Q: What chemical problem does this site pose?

A: The target, a DUF2283 domain-containing protein from Actinomycetota, mixes charged side chains, small hydrophobic patches and exposed backbone across its strands and loops. An antibody Fv has to complement all of them, replacing the hydrogen bonds to water that it displaces. All structures and outcomes here are computed, and none has been tested experimentally.

Q: These are the sequences, each chain numbered sequentially.

Target: MSLRAGPYTFNHVTYDGPSDVLYAAIASPGAAAERRPTPEAHVLRFDSRGRFAGIILVSPREQLEREGGVFISLPDGSRARVQGFDRLLGDTNEY

Starting Fv: VH: QVQLQQSGAELVRPGTSVKISCKASGYTFTQYDMGWVKQRPGHGLEWIGDIVPLIGFTNYNEKFKGKATLTADTSSSTAYMQLSSLTSEDSAVYFCATWQNGNAYWGQGTTLTVSS VL: DIQMTQSSSSFSVSLGDRTTITCKASEDISDALAWFQQKPGNAPRLLISGADILQTGVPSRFSGSGSGKDYTLSITSLQTEDVATYYCQQLYSDTQTFGGGTKLEIK

Modelled complex:
Amino acid sequence: MSLRAGPYTFNHVTYDGPSDVLYAAIASPGAAAERRPTPEAHVLRFDSRGRFAGIILVSPREQLEREGGVFISLPDGSRARVQGFDRLLGDTNEY
Amino acid sequence: QVQLQQSGAELVRPGTSVKISCKASGYTFTQYDMGWVKQRPGHGLEWIGDIVPLIGFTNYNEKFKGKATLTADTSSSTAYMQLSSLTSEDSAVYFCATWQNGNAYWGQGTTLTVSS
Amino acid sequence: DIQMTQSSSSFSVSLGDRTTITCKASEDISDALAWFQQKPGNAPRLLISGADILQTGVPSRFSGSGSGKDYTLSITSLQTEDVATYYCQQLYSDTQTFGGGTKLEIK
């Protein structure tokens, strides 16, 4: 299962349904030394070499229901719709 | 220049709570996370958790869940750690720290002594 | 949790000697490792990030190496100001962990 936002594809996705928190990484799970918030109240993650490594979506189901989409500002400041989250919810419908 | 100024030493009784502060300056407090680290004499360093101050998102070491509570006040650029139900095992030096652009910046440490 | 083991808690070396400090992770941490120096009464100081990236202002006699589970901090030509305790930290998982520390003393 993967998610996309702008030019990035996140191939390592973990969703914690009870807390409504999604972790998504580009190359490998968990590799992040630094975290920075976005205007949408999500989190950008950077590895120990300072490279963009992934995202944490905070309450993405709530945002999808309220706003019709999940959005995040990327490291270059551009705003992107997160693609694939609604499909992920459909595939895990009971969670 | 990134500076993290922590509150002063604390001497407290077992069973009480304490709140340690970490005031940030020299950068935009809301743009980076803040971590907390425990150091007991001769026992090295233990990561307690961190907080993203702008949104209040916290991540805790499982060992410290129920012991430590992390909060932040963005209007004063100050992070807080509250330790509850204190025992002698909580006697330590506590540091705040932040990773920014591949560097790590640390507060000066706060010594907590829990004594009956 | 990823456990970080520094096998020696302390050892003594002579001034000018080369020395190494080792750190072993319980699982592959993909170079997500930092080295810190701490002198008594002070906060830790970052020396190395990303297993091998020397931080600005850190003397070039310090270097980091290793991969997978096994990492090394090297100090060539030991100086008196290098007397300290050295910690590794893994930054691979969201539950960050430190090694137990290695205290470096002068003979």

Each variant is built on the best design so far, the incumbent, and compared with it. What does light-chain Y92T do?

A: The calculation has no real preference, so the incumbent stays. Tyrosine rests against target A31 and bonds to it backbone to backbone. Threonine loses the packing but keeps that bond and adds one to target G30, suggesting that the main chain matters more than the ring.

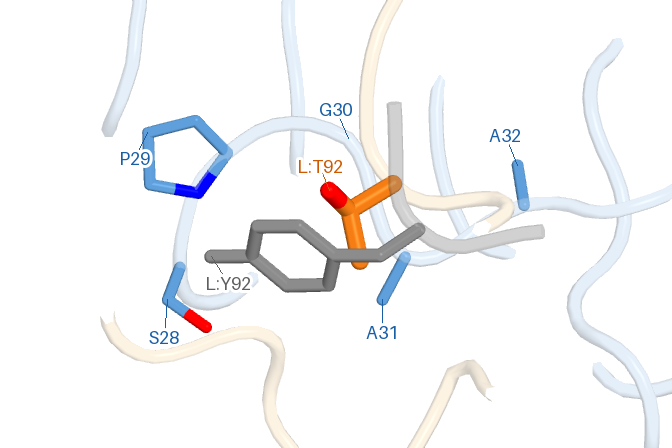
Light-chain Y92T beside target S28 to A32, with the old side chain gray, the new one orange and target residues blue. In every panel, a dashed line is a polar contact in that particular model; the text counts only contacts that most of the models share.

Q: What about heavy-chain Y32Q with D33S?

A: The pair is favored by the calculation and becomes the incumbent. Glutamine gives up tyrosine's packing against target R36. Serine trades aspartate's salt bridge with target R35 for a hydrogen bond to that residue's backbone, while light-chain D94 picks up a salt bridge to the same arginine. Heavy-chain F57 also reaches target V43, and light-chain Y92 bonds to target G30. This variant alone cannot apportion the credit.

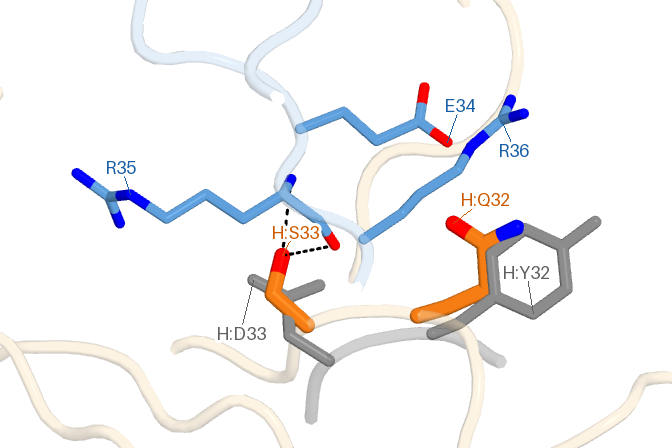
Heavy-chain Y32Q and D33S with target E34, R35 and R36.

Q: And light-chain S49E with L91V?

A: This combination is disfavored. Glutamate lies against target S48 but loses serine's hydrogen bond to its backbone. Valine preserves leucine's contacts with target A32 and A33, though heavy-chain W99 slips off target E34. Either mutation could be responsible.

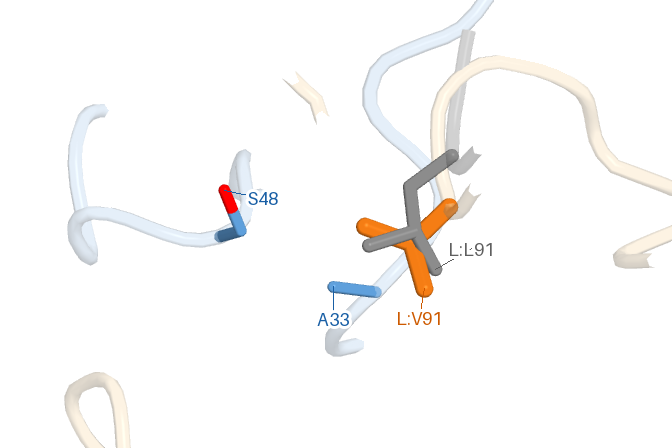
Light-chain L91V with target A33 and S48.

Q: How does heavy-chain Q31E fare?

A: The calculation disfavors it. Both side chains only graze target R35, R36 and P37, so the new charge finds no salt bridge. Light-chain Y92 loses its backbone bond to target G30, but the local contacts do not explain the result.

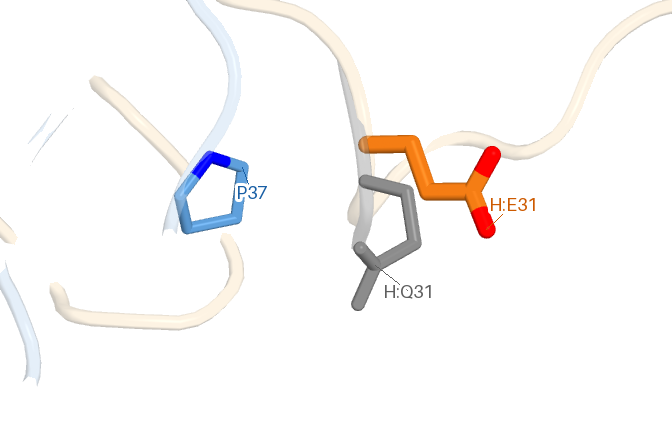
Heavy-chain Q31E near target P37.

Q: What happens with heavy-chain S33T?

A: It is strongly disfavored, and no reliable bound arrangement emerges. Serine sits against target R35, bonding to its backbone through both main chain and hydroxyl. Threonine also has a hydroxyl, so its extra methyl branch is the likely obstacle in a tight space.

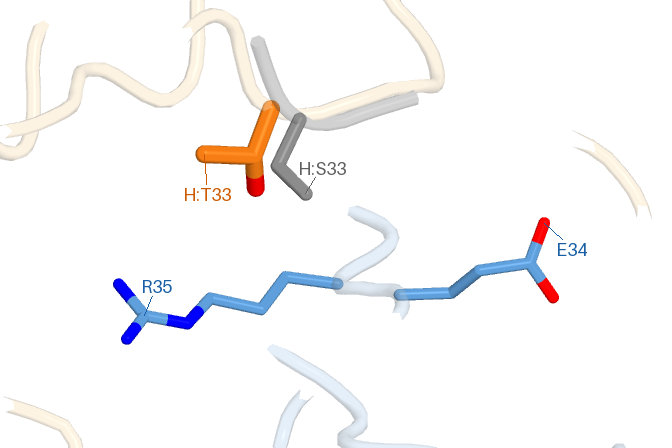
Heavy-chain S33T with target E34 and R35.

Q: And heavy-chain I55K together with light-chain D52E?

A: The calculation disfavors them by a wide margin. Isoleucine covers target P37 and A41, whereas lysine keeps only A41 and brings a charge to a nonpolar patch. Glutamate retains aspartate's salt bridge with target R49. That points toward the lysine, though it is not tested alone.

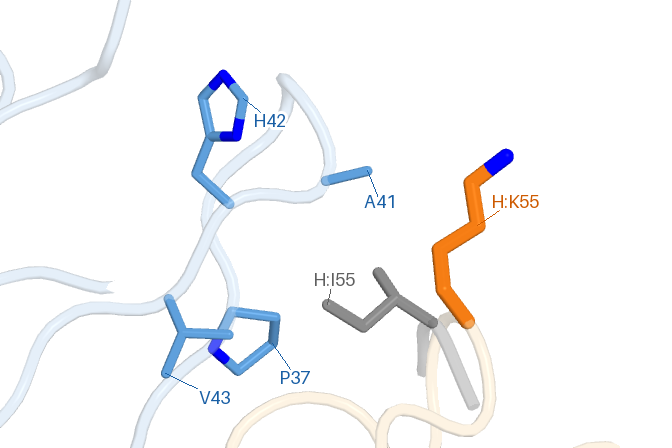
Heavy-chain I55K with target P37, A41, H42 and V43.

Q: What does heavy-chain W99K do?

A: It is disfavored. Tryptophan's broad ring lies across target A33, E34 and S48, while lysine merely brushes the first two and forms no salt bridge with the glutamate. Heavy-chain S33 also loses its hold on target R35, so the ring may help seat neighboring contacts.

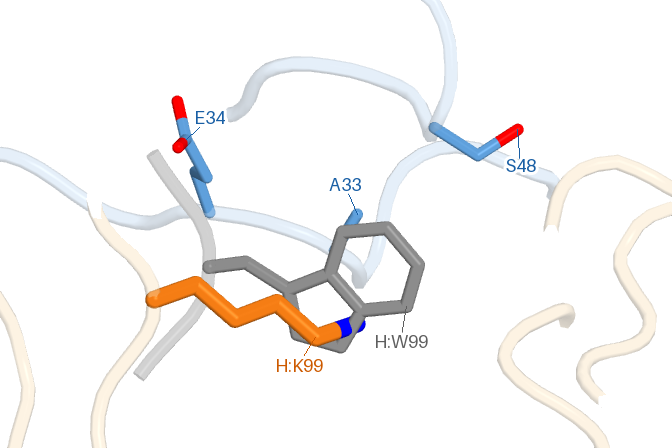
Heavy-chain W99K with target A33, E34 and S48.

Q: What of heavy-chain G102L with light-chain D94Q?

A: The incumbent is favored over this pair. Leucine adds packing against target R49 and G50 and a backbone bond to target E34, where glycine had little contact. Neutral glutamine stays against target Y23 but forfeits aspartate's salt bridges with target R35 and R45. Heavy-chain S33, F57 and N101 also shed contacts. Lost charge pairing or crowding by leucine could outweigh the additions.

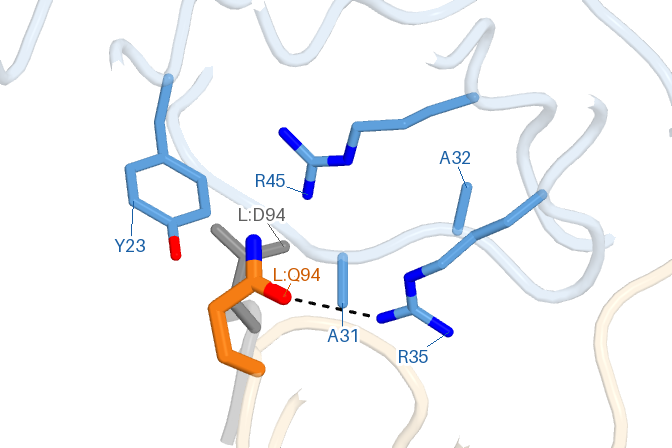
Light-chain D94Q with target Y23, A31, A32, R35 and R45.

Q: And light-chain L33F with D52S?

A: The calculation favors this variant, making it the incumbent. Phenylalanine, like leucine, only skims target S48, and serine gives up the salt bridge with target R49. The contacts do not explain the gain or assign it to either mutation, but that salt bridge appears dispensable here.

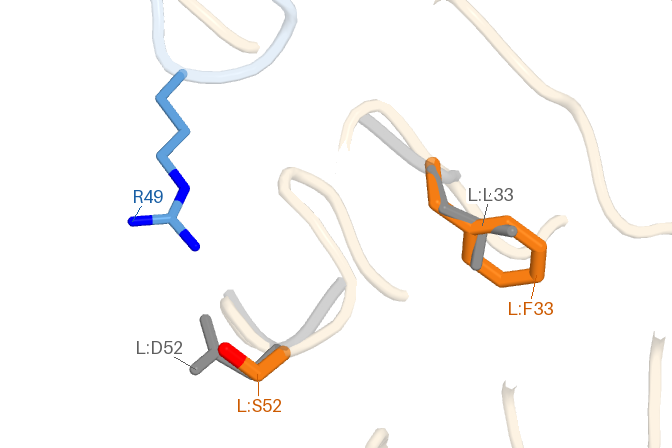
Light-chain D52S and L33F with target R49.

Q: How about heavy-chain W99K combined with light-chain L91P?

A: Together they are heavily disfavored. Lysine keeps only target A33 of tryptophan's partners. Proline, which has no amide hydrogen and constrains the chain, loses leucine's backbone bond to target A32 and its packing against A33. Heavy-chain S33 and light-chain G50 lose bonds too, although heavy-chain G102 gains one. W99K alone cost less in an earlier incumbent, so proline probably adds to the damage.

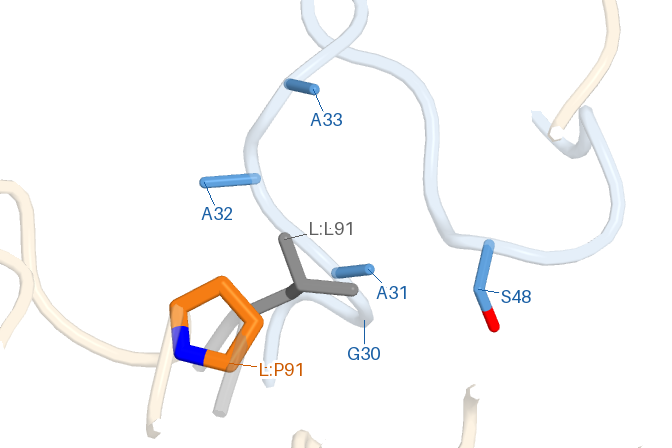
Light-chain L91P with target G30 to A33 and S48.

Q: What comes of heavy-chain S33Y with light-chain Y92F?

A: They are strongly disfavored, and the complex cannot be placed with any certainty. Phenylalanine removes only the hydroxyl from a ring lying against target S28 and P29. A bulky tyrosine in serine's close fit against target R35 is the likelier cause, given the threonine result there.

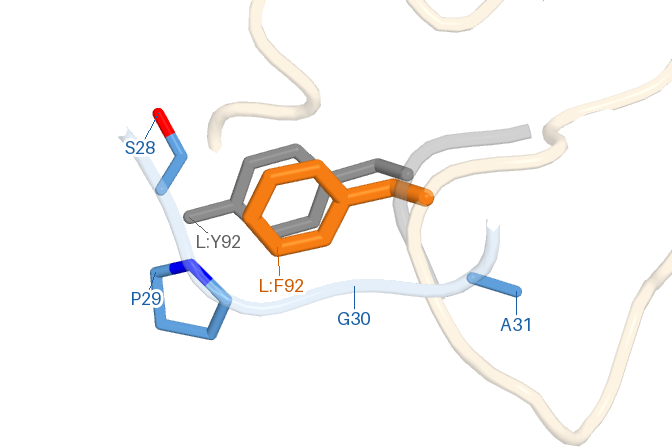
Light-chain Y92F with target S28 to A31.

Q: And the reversion heavy-chain Q32Y?

A: It is neither favored nor disfavored, and glutamine stays. Tyrosine makes firmer contact with target E34 and R36, to no evident benefit. This suggests that D33S supplied the earlier pair's gain, although the light chain has changed since.

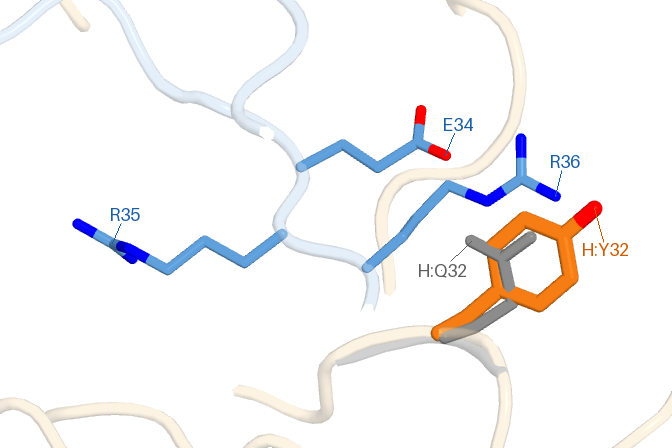
Heavy-chain Q32Y with target E34, R35 and R36.

Q: What does light-chain A32D do?

A: It is favored by the calculation and carried forward. Alanine has no lasting target contact. Aspartate rests against target D47 and hydrogen-bonds to both the side chain and backbone of target S48, and light-chain F33 gains a backbone bond to S48 too. These bonds plausibly outweigh any repulsion between the aspartates.

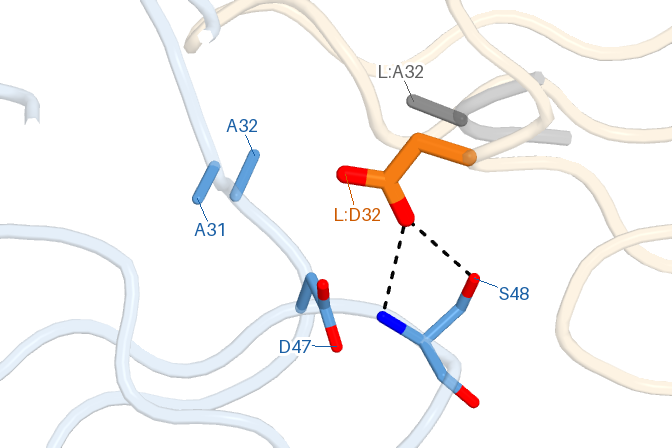
Light-chain A32D with target A31, A32, D47 and S48.

Q: And light-chain Y92Q?

A: The calculation rates it about level, so tyrosine stays. Glutamine exchanges packing against target S28 and P29 for a hydrogen bond to S28, and drops the backbone bond to target G30. As with threonine, the backbone bond to target A31 survives, which may explain the tolerance.

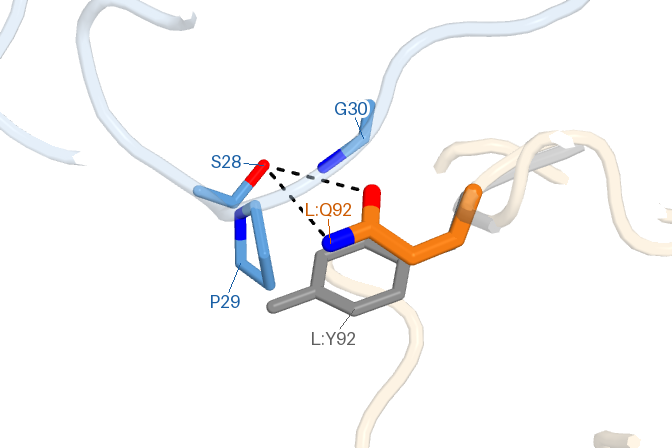
Light-chain Y92Q with target S28, P29 and G30.

Q: What about heavy-chain F57L with light-chain S93L?

A: This pair is disfavored. Phenylalanine spans the hydrophobic patch of target V21, V43, I56 and V58, which the smaller leucine scarcely reaches. Light-chain position 93 is marginal with either residue, and heavy-chain V52 gains contact with target R35. Lost hydrophobic coverage is the likelier explanation, though it is not isolated.

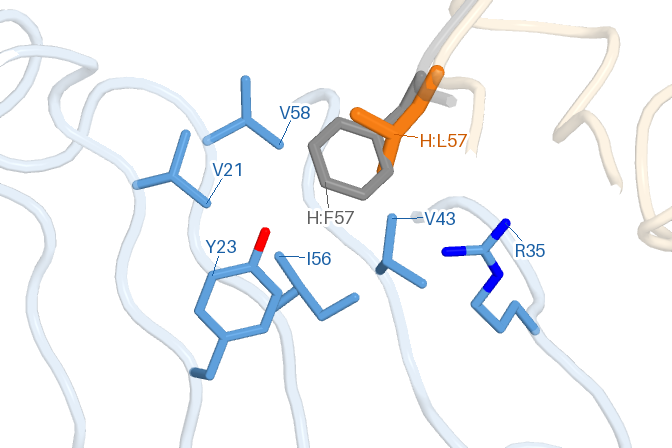
Heavy-chain F57L with target V21, Y23, R35, V43, I56 and V58.

Q: And heavy-chain S33E?

A: The calculation disfavors it sharply. Glutamate keeps the main-chain pairing with target R35 but loses serine's hydroxyl bond and forms no salt bridge. Heavy-chain F57 loses target V43, and heavy-chain W99 loses target S48. Since the starting aspartate fits, length seems a likelier problem than charge.

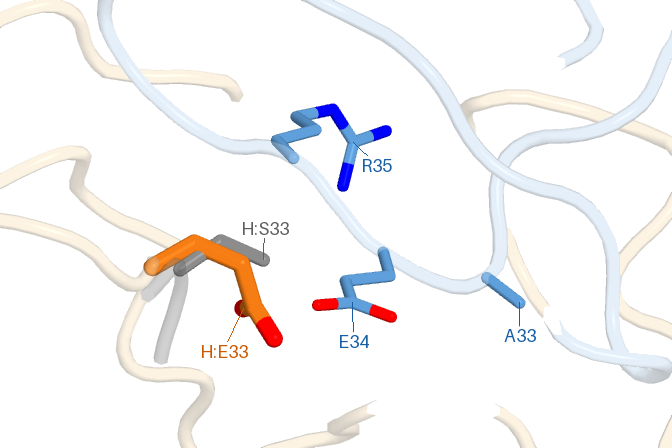
Heavy-chain S33E with target A33, E34 and R35.

Q: Which design is best overall?

A: The one carrying heavy-chain Y32Q and D33S with light-chain A32D, L33F and D52S. It is strongly favored over the start, and its interface is predicted with confidence.

Final Fv: VH: QVQLQQSGAELVRPGTSVKISCKASGYTFTQQSMGWVKQRPGHGLEWIGDIVPLIGFTNYNEKFKGKATLTADTSSSTAYMQLSSLTSEDSAVYFCATWQNGNAYWGQGTTLTVSS VL: DIQMTQSSSSFSVSLGDRTTITCKASEDISDDFAWFQQKPGNAPRLLISGASILQTGVPSRFSGSGSGKDYTLSITSLQTEDVATYYCQQLYSDTQTFGGGTKLEIK

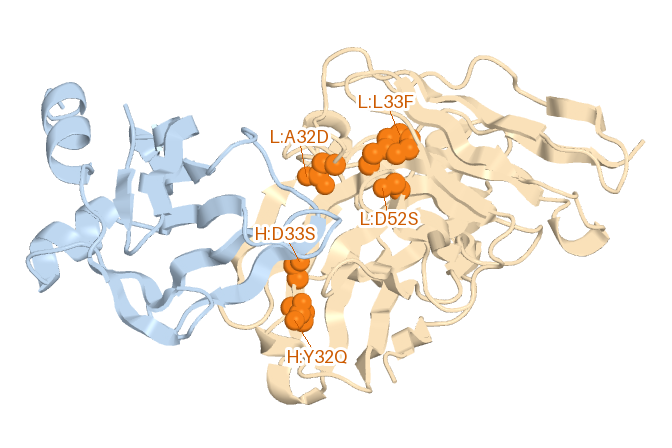
The final complex, with the target pale blue, the binder pale orange and side chains that differ from the start as orange spheres.

Q: What does this target want from a binder?

A: The predictions favor a small, unbranched residue at heavy-chain 33, serine being the best tried, against the backbone of target R35. Acidic partners sit nearby: heavy-chain D50 for that arginine, and light-chain D94 for both it and target R45. Large nonpolar side chains appear to suit the flat and hydrophobic surfaces, with heavy-chain W99 over target A33 and E34, heavy-chain F57 over the valine-rich patch, and heavy-chain I55 over target P37 and A41.

At target S48 they favor short hydrogen-bonding partners, most clearly light-chain D32, with light-chain S49 alongside. Light-chain 91 and 92 pair with the backbone of target G30 to A32, and the side chain at 92 can vary, as can heavy-chain 32.

They argue against branching or extra length at heavy-chain 33 and lysine at heavy-chain 99. On the weaker evidence of paired mutations, they also discourage lysine at heavy-chain 55, a smaller residue at heavy-chain 57, proline at light-chain 91 and removing the charge at light-chain 94.